# Tuning an antibody against a Deinococcus thioredoxin family protein

The target, a thioredoxin family protein from Deinococcus: MPVTRLEICTEHLSIEVREALLDAVWNALRISPGMVTADGNVELALAQCDPDIRPEDAPLVRVDGQEFRNVTPERLVTLMKRWSR

The starting antibody Fv: VH: EVQLVQSGAEVKKPGASVKVSCKASGYTFTGYSIHWVRQAPGQGLEWIGGIDPIAGFTKYRQKFQGRVTMTADTSTSTVYMELSSLRSEDTAVYYCARLGKRFRSRSPSGAFDVWGQGTLVTVSS VL: DVQVTQSPSSLSASVGDRVTITCRSSQSLKPPYYGDQLSWYLHKPGKAPQLLIYEASKRASGVPDRFSGSGSGTDFTLTISSLQPEDFATYYCMQIYSLPDTFGQGTKVEIK

Here is the predicted structure of the unmutated complex.
């Protein structure tokens, strides 16, 4: 069964912003990096994604390789609503 | 100070519903999920489910699926748990609890760090 | 579902005794990169449960030094080094590694 891969890209992330994004995922999906949701549908990764990412485009998030730029914790919550079932 | 304050005790007949409230204060309500745990007389603690107040995600233990509904009202910082089709086996003290953040450790991570005082729900004919 | 099993179900002890309680999980509770997803709670009748230990071994704020947690993976222990009068209670372990969250069945610590 295919697992959707949610990647939070580490390029240009301060520790504070990274932790905020990870807490948003924890609150919504109850997973940390390297885990899969209990229903088996979503895997979270924290990874280097693109060496050419500019600081003004971070945070970058990938969903099965599709890129989303300037992802705040609030936008990440909105993006994750597609998996709220 | 961080607090969870629950509504008062309830007495219900079999087949009825109960709705218990849990009002949060002293922290950013939308930053934490709220979970419900019960203890029936002579029994241990049992997780019922939880809700993320911003994303609207709910997670219920399978035995309660279809009978439990959790909602959040961010304007009043309050979470509700409604349990329907009550039976005598549902007699218990119901607690709400906050799940601590995992990555910004201002509270214990991966644990229920703040609990409500409990609400006794008695189901009797 | 991940099951956690406590041992013993009850014990009798005197003030000053060293008490150990074990919790065994049906699968590893150790996620990549982070601490074990196992916590310990104290519960007295008529009161809310109280968090003692999180991530298997970290003491929650305000919890006395006599409480310690140890173990990793599937086997965990709560130790009370010198039991005090206020420690007579029921103790629970809980896993949050995989939903649904599950508690052990509890260990009642009674006065001898």
């Amino acid at each position: 069964m295919p697992v959707t891969r949610l990647e939070i890209c580490t390029e240009h992330l301060s520790i504070e912003v990274r932790e905020a994004l990870l807490d948003a995922v924890w609150n919504a999906l109850r997973i940390s990096p390297g885990m899969v949701t209990a229903d088996g549908n979503v895997e979270l990764a924290l990874a280097q994604c693109d060496p050419d990412i500019r600081p003004e485009d971070a945070p970058l998030v990938r969903v099965d390789g599709q890129e989303f730029r300037n992802v705040t914790p609030e936008r990440l919550v909105t993006l994750m609503k597609r998996w709220s079932r | 100070e961080v607090q969870l304050v629950q509504s008062g005790a309830e007495v219900k007949k079999p087949g009825a519903s109960v709705k218990v409230s849990c009002k949060a204060s002293g922290y950013t309500f939308t930053g934490y999920s709220i979970h419900w745990v019960r203890q029936a007389p002579g029994q241990g603690l049992e997780w019922i489910g939880g809700i993320d107040p911003i994303a609207g995600f709910t997670k219920y233990r399978q035995k309660f699926q279809g009978r439990v509904t959790m909602t959040a009202d961010t304007s009043t910082s309050t979470v509700y748990m409604e349990l329907s089709s009550l039976r005598s086996e549902d007699t218990a003290v119901y607690y709400c609890a906050r799940l601590g953040k995992r990555f910004r450790s201002r509270s214990p991570s991966g644990a229920f760090d703040v609990w409500g005082q409990g609400t006794l729900v008695t189901v009797s004919s | 579902d991940v099951q956690v099993t406590q041992s013993p179900s009850s014990l009798s002890a005197s003030v000053g005794d060293r008490v150990t309680i074990t919790c065994r999980s049906s699968q590893s509770l150790k996620p990549p990169y982070y601490g074990d997803q196992l916590s310990w709670y104290l519960h007295k009748p008529g009161k809310a449960p109280q968090l003692l230990i999180y991530e298997a071994s970290k003491r929650a704020s305000g919890v006395p030094d006599r409480f310690s947690g140890s173990g990793s993976g599937t086997d965990f222990t709560l130790t009370i080094s010198s039991l005090q009068p206020e420690d007579f209670a029921t103790y629970y372990c809980m896993q949050i590694y995989s939903l649904p969250d599950t508690f052990g069945q509890g260990t009642k610590v009674e006065i001898k």

The site covers the target helix bearing Asp23, Trp26 and Asn27, the following loop from Arg30 to Met35, and another helix carrying Val77 and Lys81. Antibody residues are marked HC (heavy chain) or LC (light chain) and numbered sequentially along each chain. Unmarked residues belong to the target.

All structures and outcomes here come from a predictive model, so real binding may differ. Each trial modifies the best design so far, called the parent.

## The Arg30 loop and the two helices

What happens on changing LC Asp101 to Lys? The mutation is predicted to be severely damaging. The aspartate forms a salt bridge with Arg30, whereas the lysine variant cannot be placed reliably on the target. Reversing the charge probably turns attraction into repulsion.

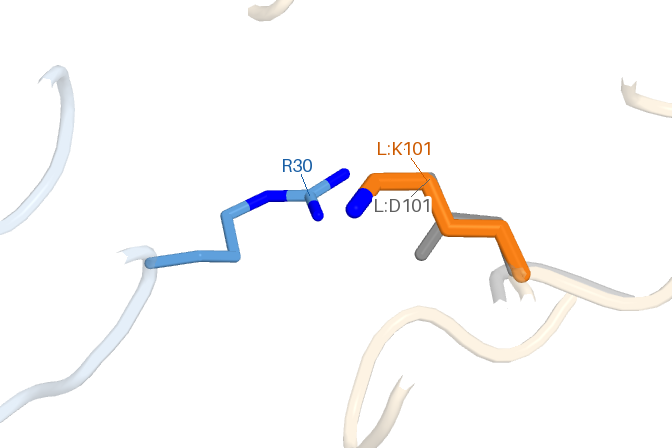
LC Asp101 to Lys beside Arg30, overlaid on the parent's pose, with the old side chain gray, the new one orange and the target blue. Here and below, any dashes link polar atoms that lie close in one sampled model; the text counts only contacts that most of the models share.

How does HC Ala55 to Ser fare? It is expected to hurt. Alanine only grazes Val77 and Lys81, while serine rests against Val77 and hydrogen bonds to Lys81 through its backbone. The cost may lie elsewhere, as HC Gly31 loses its bond to Asn27 and HC Leu99 leaves Trp26 and Arg30.

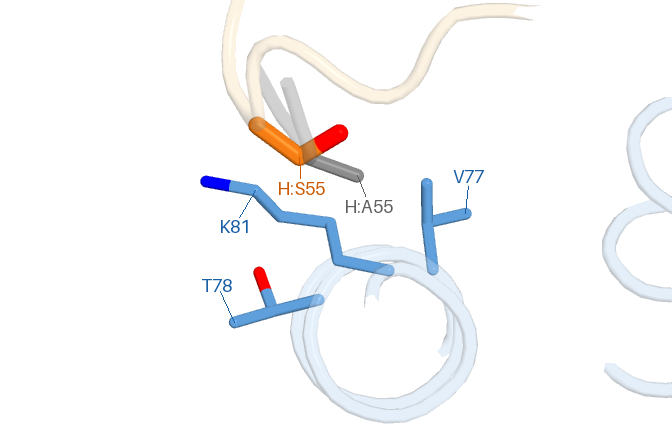
HC Ala55 to Ser near Val77, Thr78 and Lys81, with the parent overlaid on the new pose.

What about HC Phe103 to Lys? This is expected to hurt badly. The ring lies against Glu19, Leu22, Asp23, Ser32 and Pro33, and the backbone bonds to Asp23. With lysine, no dependable binding arrangement emerges. Despite the nearby acids, a flexible charged chain seems a poor substitute for a broad hydrophobic face.

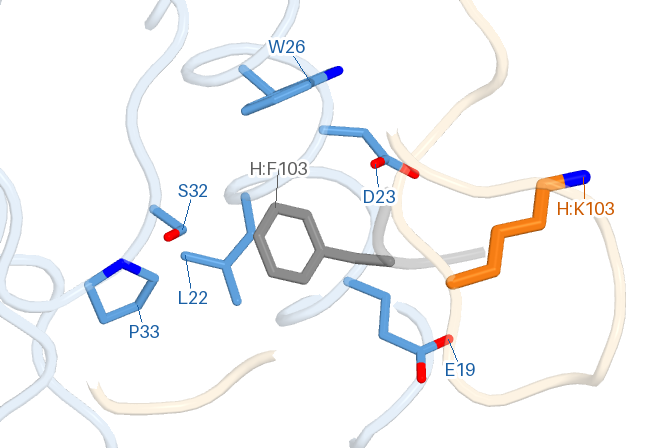
HC Phe103 to Lys on the parent's pose, among Glu19, Leu22, Asp23, Trp26, Ser32 and Pro33.

Does HC Asp52 to Ser matter? It is predicted to be tolerated, without gain, so the parent stays. Aspartate touches Asn27, while serine has no consistent partner. New packing by HC Ile54 and HC Ala55 against Glu74 and Val77 may offset losses here and elsewhere.

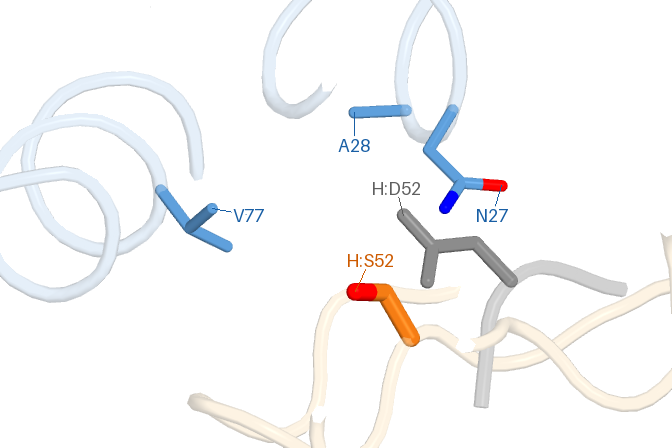
HC Asp52 to Ser near Asn27, Ala28 and Val77.

What comes of combining HC Leu99 to Ala, HC Phe103 to Tyr and LC Asp101 to Gly? The set is predicted to be highly damaging, leaving the antibody's placement uncertain. It trims a side chain lying on Trp26 and Arg30, adds a hydroxyl to the ring beside Leu22, and removes the acid paired with Arg30. Any of these could contribute.

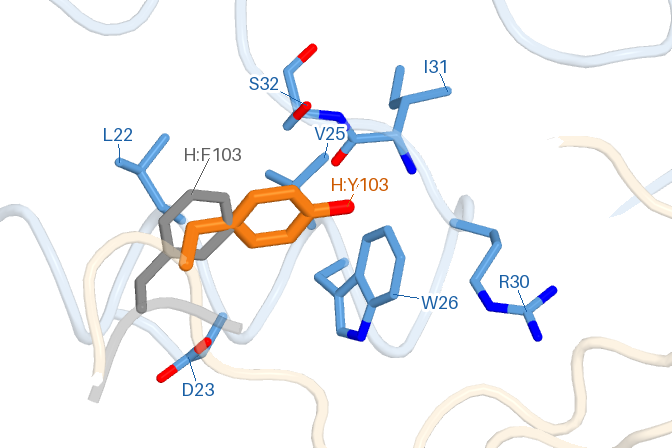
HC Phe103 to Tyr on the parent's pose, near Leu22, Asp23, Trp26 and Ser32.

## Around Trp26 and Asn27

How do HC Asp52 to Tyr, HC Gly100 to Ala and HC Arg104 to Tyr fare together? They are expected to help, and all three enter the parent. HC Tyr52 extends beyond Asn27 to Ala24, Ala28 and Val77, spanning both helices, and HC Ser33 replaces HC Gly31 in bonding to Asn27. HC Ala100, like the glycine, only brushes Trp26, while HC Tyr104 gives up packing with Glu19 and a backbone bond to Asp23. The bridging ring is a plausible source of the gain, though this trial does not isolate it.

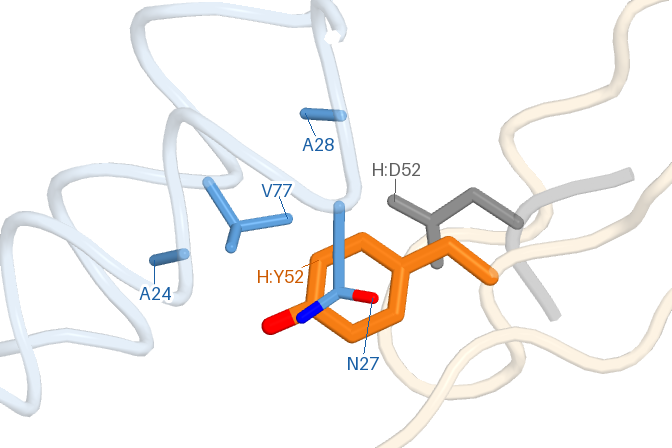
HC Asp52 to Tyr with Ala24, Asn27, Ala28 and Val77.

What does HC Arg102 to Tyr do? It is predicted to be neutral and is not kept. Tyrosine loses the contact and hydrogen bond with Ser32 but retains the Trp26 packing and the backbone bond to Asp23, which suggests the link to Ser32 is dispensable.

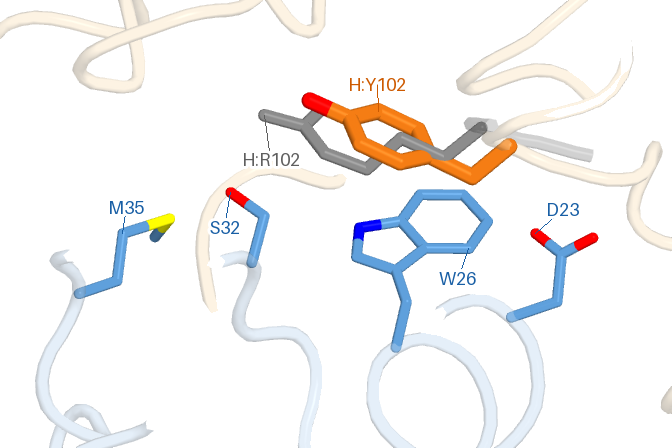
HC Arg102 to Tyr near Asp23, Trp26, Ser32 and Met35.

And LC Leu99 to Tyr? Predicted to be advantageous, it joins the parent. Leucine simply leans on Arg30. Tyrosine covers Leu29 too, and hydrogen bonds to both Arg30 and the Asn27 backbone. A rigid ring with a polar tip appears to suit this end of the helix, even though HC Ser33 loses its backbone bond to Asn27.

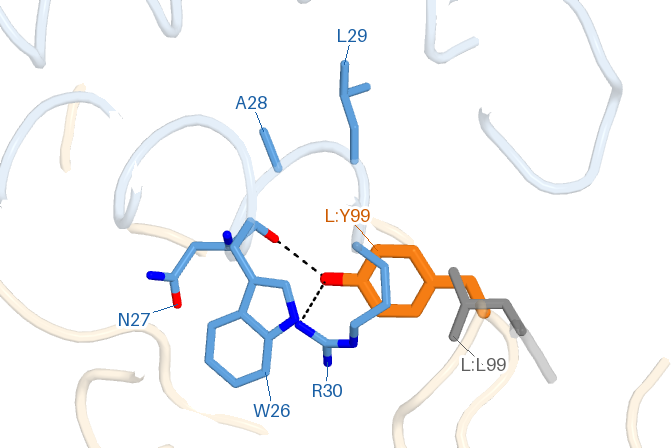
LC Leu99 to Tyr beside the stretch from Trp26 to Arg30.

What follows from HC Ala100 to Gly, HC Tyr104 to Arg and LC Ile96 to Arg? The trio is predicted to be tolerated but no better, and the parent stands. Neither restored HC residue makes much contact. LC Arg96 trades Trp26 for packing and a backbone bond with Arg30, at the price of bringing like charges together. That both reversions can be absorbed hints that HC Tyr52 drives the earlier gain, although the LC mutation clouds the comparison.

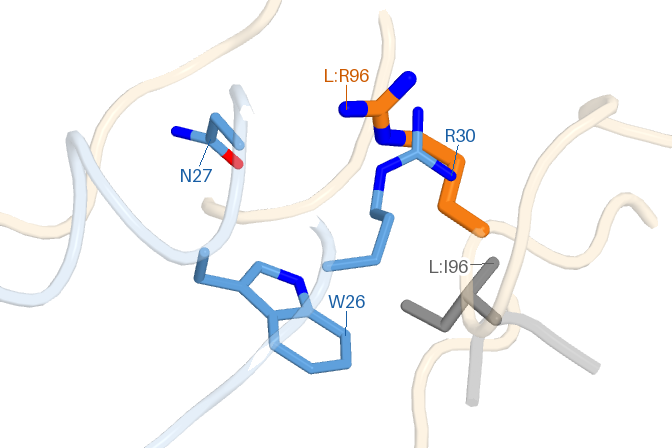
LC Ile96 to Arg near Trp26, Asn27 and Arg30.

How does the design respond to LC Tyr99 to Gln? The swap is expected to hurt. Glutamine still meets Arg30 but lacks the ring's Leu29 contact and its hydrogen bonds. Polarity alone seems insufficient without tyrosine's reach and shape.

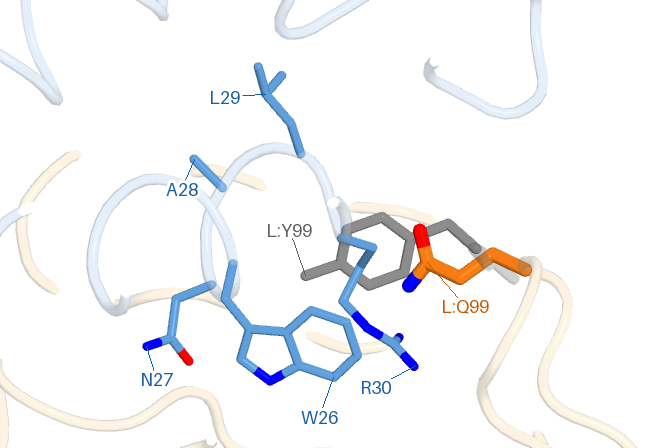
LC Tyr99 to Gln beside the stretch from Trp26 to Arg30.

## The Val77 helix and its neighbors

What is the effect of HC Tyr52 to Asp, HC Phe57 to Ile and LC Gln37 to Ala? Together they are predicted to be very damaging. HC Asp52 hardly reaches Asn27 and abandons Ala24 and Val77. HC Ile57 keeps Val77 and Lys81 but loses Ala28, Met80 and Ser84, while LC Ala37 drops a faint contact with Trp26. Removing two rings that span the helices is a likely cause, but the individual costs are unknown.

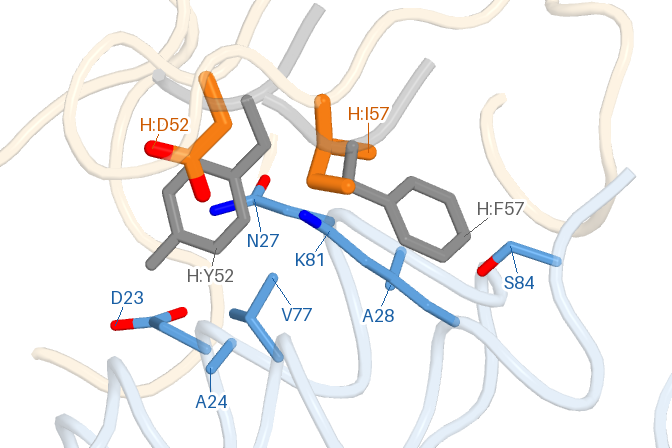
HC Phe57 to Ile and HC Tyr52 to Asp, with Ala24, Asn27, Ala28, Val77, Lys81 and Ser84.

Where do HC Phe57 to Thr, HC Lys101 to Tyr and LC Tyr99 to Val lead? This combination is expected to hurt. The antibody shifts, HC Thr57 only skims the surface the ring covered, and LC Val99 retains just the Arg30 packing. HC Tyr101 stays on Asp23 and adds Trp26 and a bond to Ser32, apparently too little to compensate.

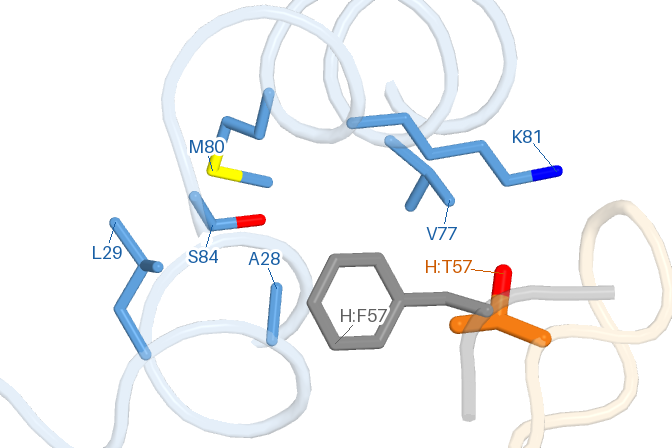
HC Phe57 to Thr near Ala28, Leu29, Val77, Met80, Lys81 and Ser84.

What of HC Ala55 to Glu, HC Ala100 to Met and HC Phe103 to Asn? They are predicted to be damaging. HC Glu55 adds packing against Thr78 and Lys81 and a hydrogen bond to Thr78, but neither HC Met100 nor HC Asn103 holds the target. Since HC Ala100 makes little contact anyway, vacating the ring's patch around Leu22 is the likelier problem.

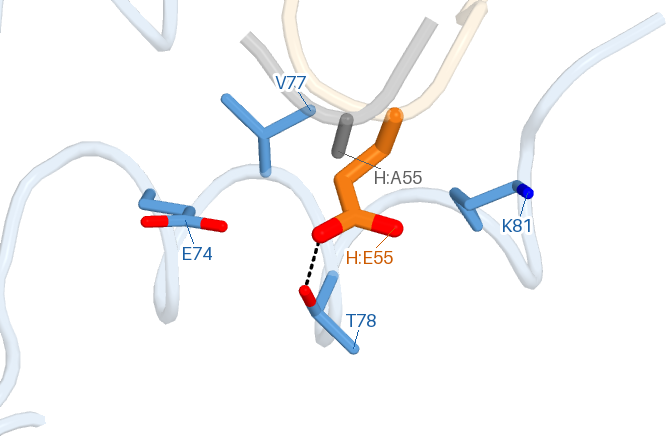
HC Ala55 to Glu with Glu74, Val77, Thr78 and Lys81.

## The rim and center of the site

Does HC Tyr104 to Ser make a difference? It is expected to help and is carried into the parent. Both side chains sit at the fringe of Glu19 and Asp23, so the contacts do not explain the gain.

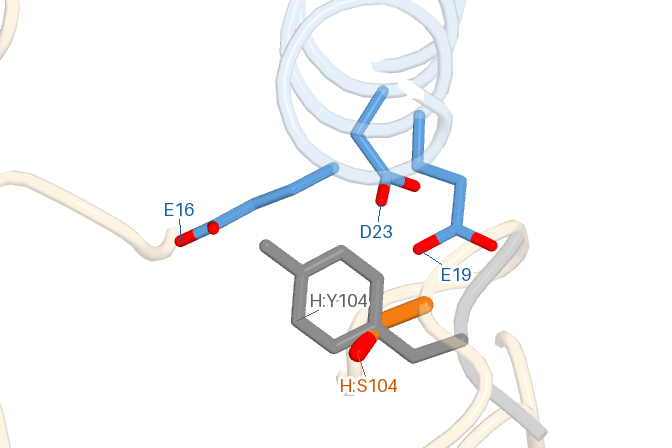
HC Tyr104 to Ser near Glu16, Glu19 and Asp23.

How about LC Tyr33 to Arg? Little change is expected, and the tyrosine stays. The ring rests on Pro33, which arginine scarcely reaches, so this contact seems to contribute little.

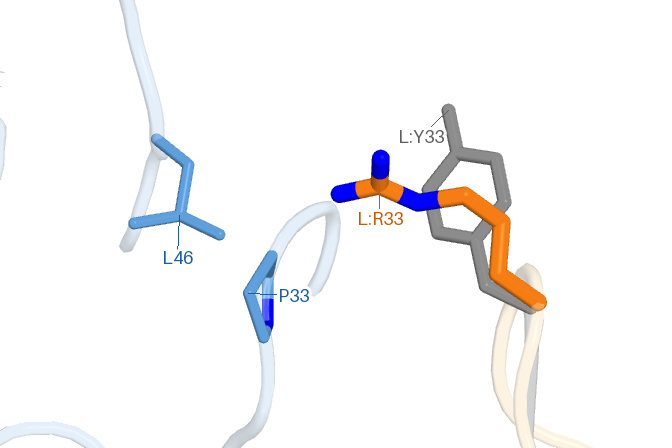
LC Tyr33 to Arg near Pro33 and Leu46.

What results from HC Ile54 to Phe, HC Lys101 to His and HC Arg102 to Met? The group is predicted to be damaging. HC Phe54 keeps Glu74 and Val77 but loses Pro73, HC His101 still meets Asp23, and HC Met102 forfeits only the Ser32 bond. Other antibody residues lose contacts with Val77, Trp26 and Met35, suggesting a poorer overall fit that cannot be traced to one mutation.

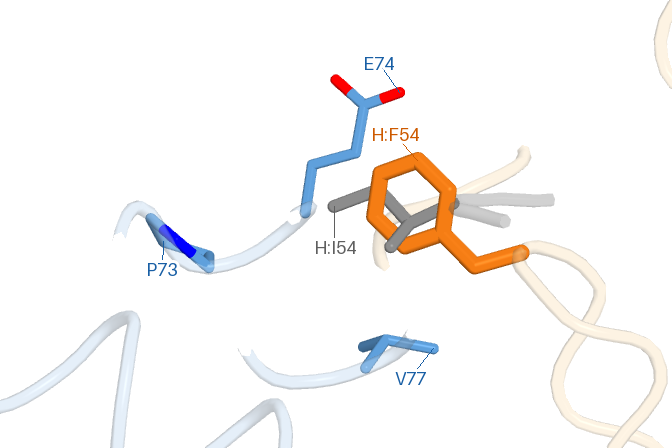
HC Ile54 to Phe with Pro73, Glu74 and Val77.

How do HC Tyr52 to Asp, HC Arg102 to Asp and LC Asp101 to Thr play out? They are expected to hurt greatly. The antibody moves, and none of the new residues engages the target consistently. The bridge between the helices, the hold of HC Arg102 on Asp23, Trp26 and Ser32, and the Arg30 salt bridge all disappear. An acid introduced near Asp23 may also be repelled.

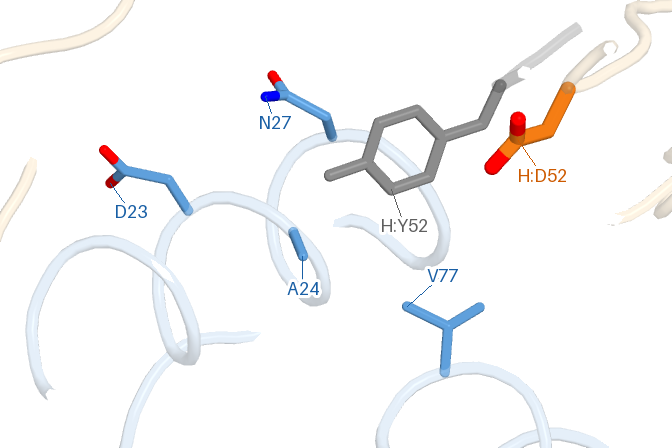
HC Tyr52 to Asp near Asp23, Ala24, Asn27 and Val77.

## The whole interface

The best design overall: VH: EVQLVQSGAEVKKPGASVKVSCKASGYTFTGYSIHWVRQAPGQGLEWIGGIYPIAGFTKYRQKFQGRVTMTADTSTSTVYMELSSLRSEDTAVYYCARLAKRFSSRSPSGAFDVWGQGTLVTVSS VL: DVQVTQSPSSLSASVGDRVTITCRSSQSLKPPYYGDQLSWYLHKPGKAPQLLIYEASKRASGVPDRFSGSGSGTDFTLTISSLQPEDFATYYCMQIYSYPDTFGQGTKVEIK

It differs from the start by HC Asp52 to Tyr, HC Gly100 to Ala, HC Arg104 to Ser and LC Leu99 to Tyr. Together these are predicted to be strongly advantageous, and the interface is modelled with confidence.

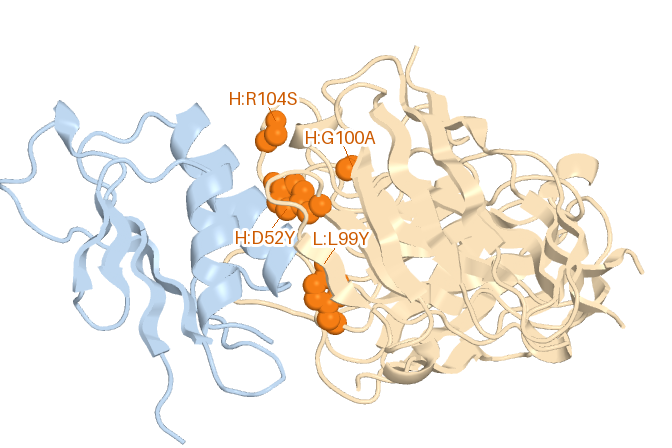
The final complex, with the target pale blue, the antibody pale orange and side chains that differ from the start as orange spheres.

The predictions favor an acid at LC 101 facing Arg30, and a hydrophobic ring at HC 103 over the Leu22 patch. They also favor tyrosine at LC 99, where it combines packing with hydrogen bonds to Asn27 and Arg30. Aromatic residues at HC 52 and HC 57, spanning the two helices, look valuable too, although that evidence comes from combined mutations. Serine is preferred to tyrosine at HC 104, while HC 102 accepts tyrosine and LC 33 accepts arginine.

The changes to avoid, by these predictions, are removing or reversing the charge opposite Arg30 and replacing the central rings with small or flexible side chains, even when new contacts appear elsewhere.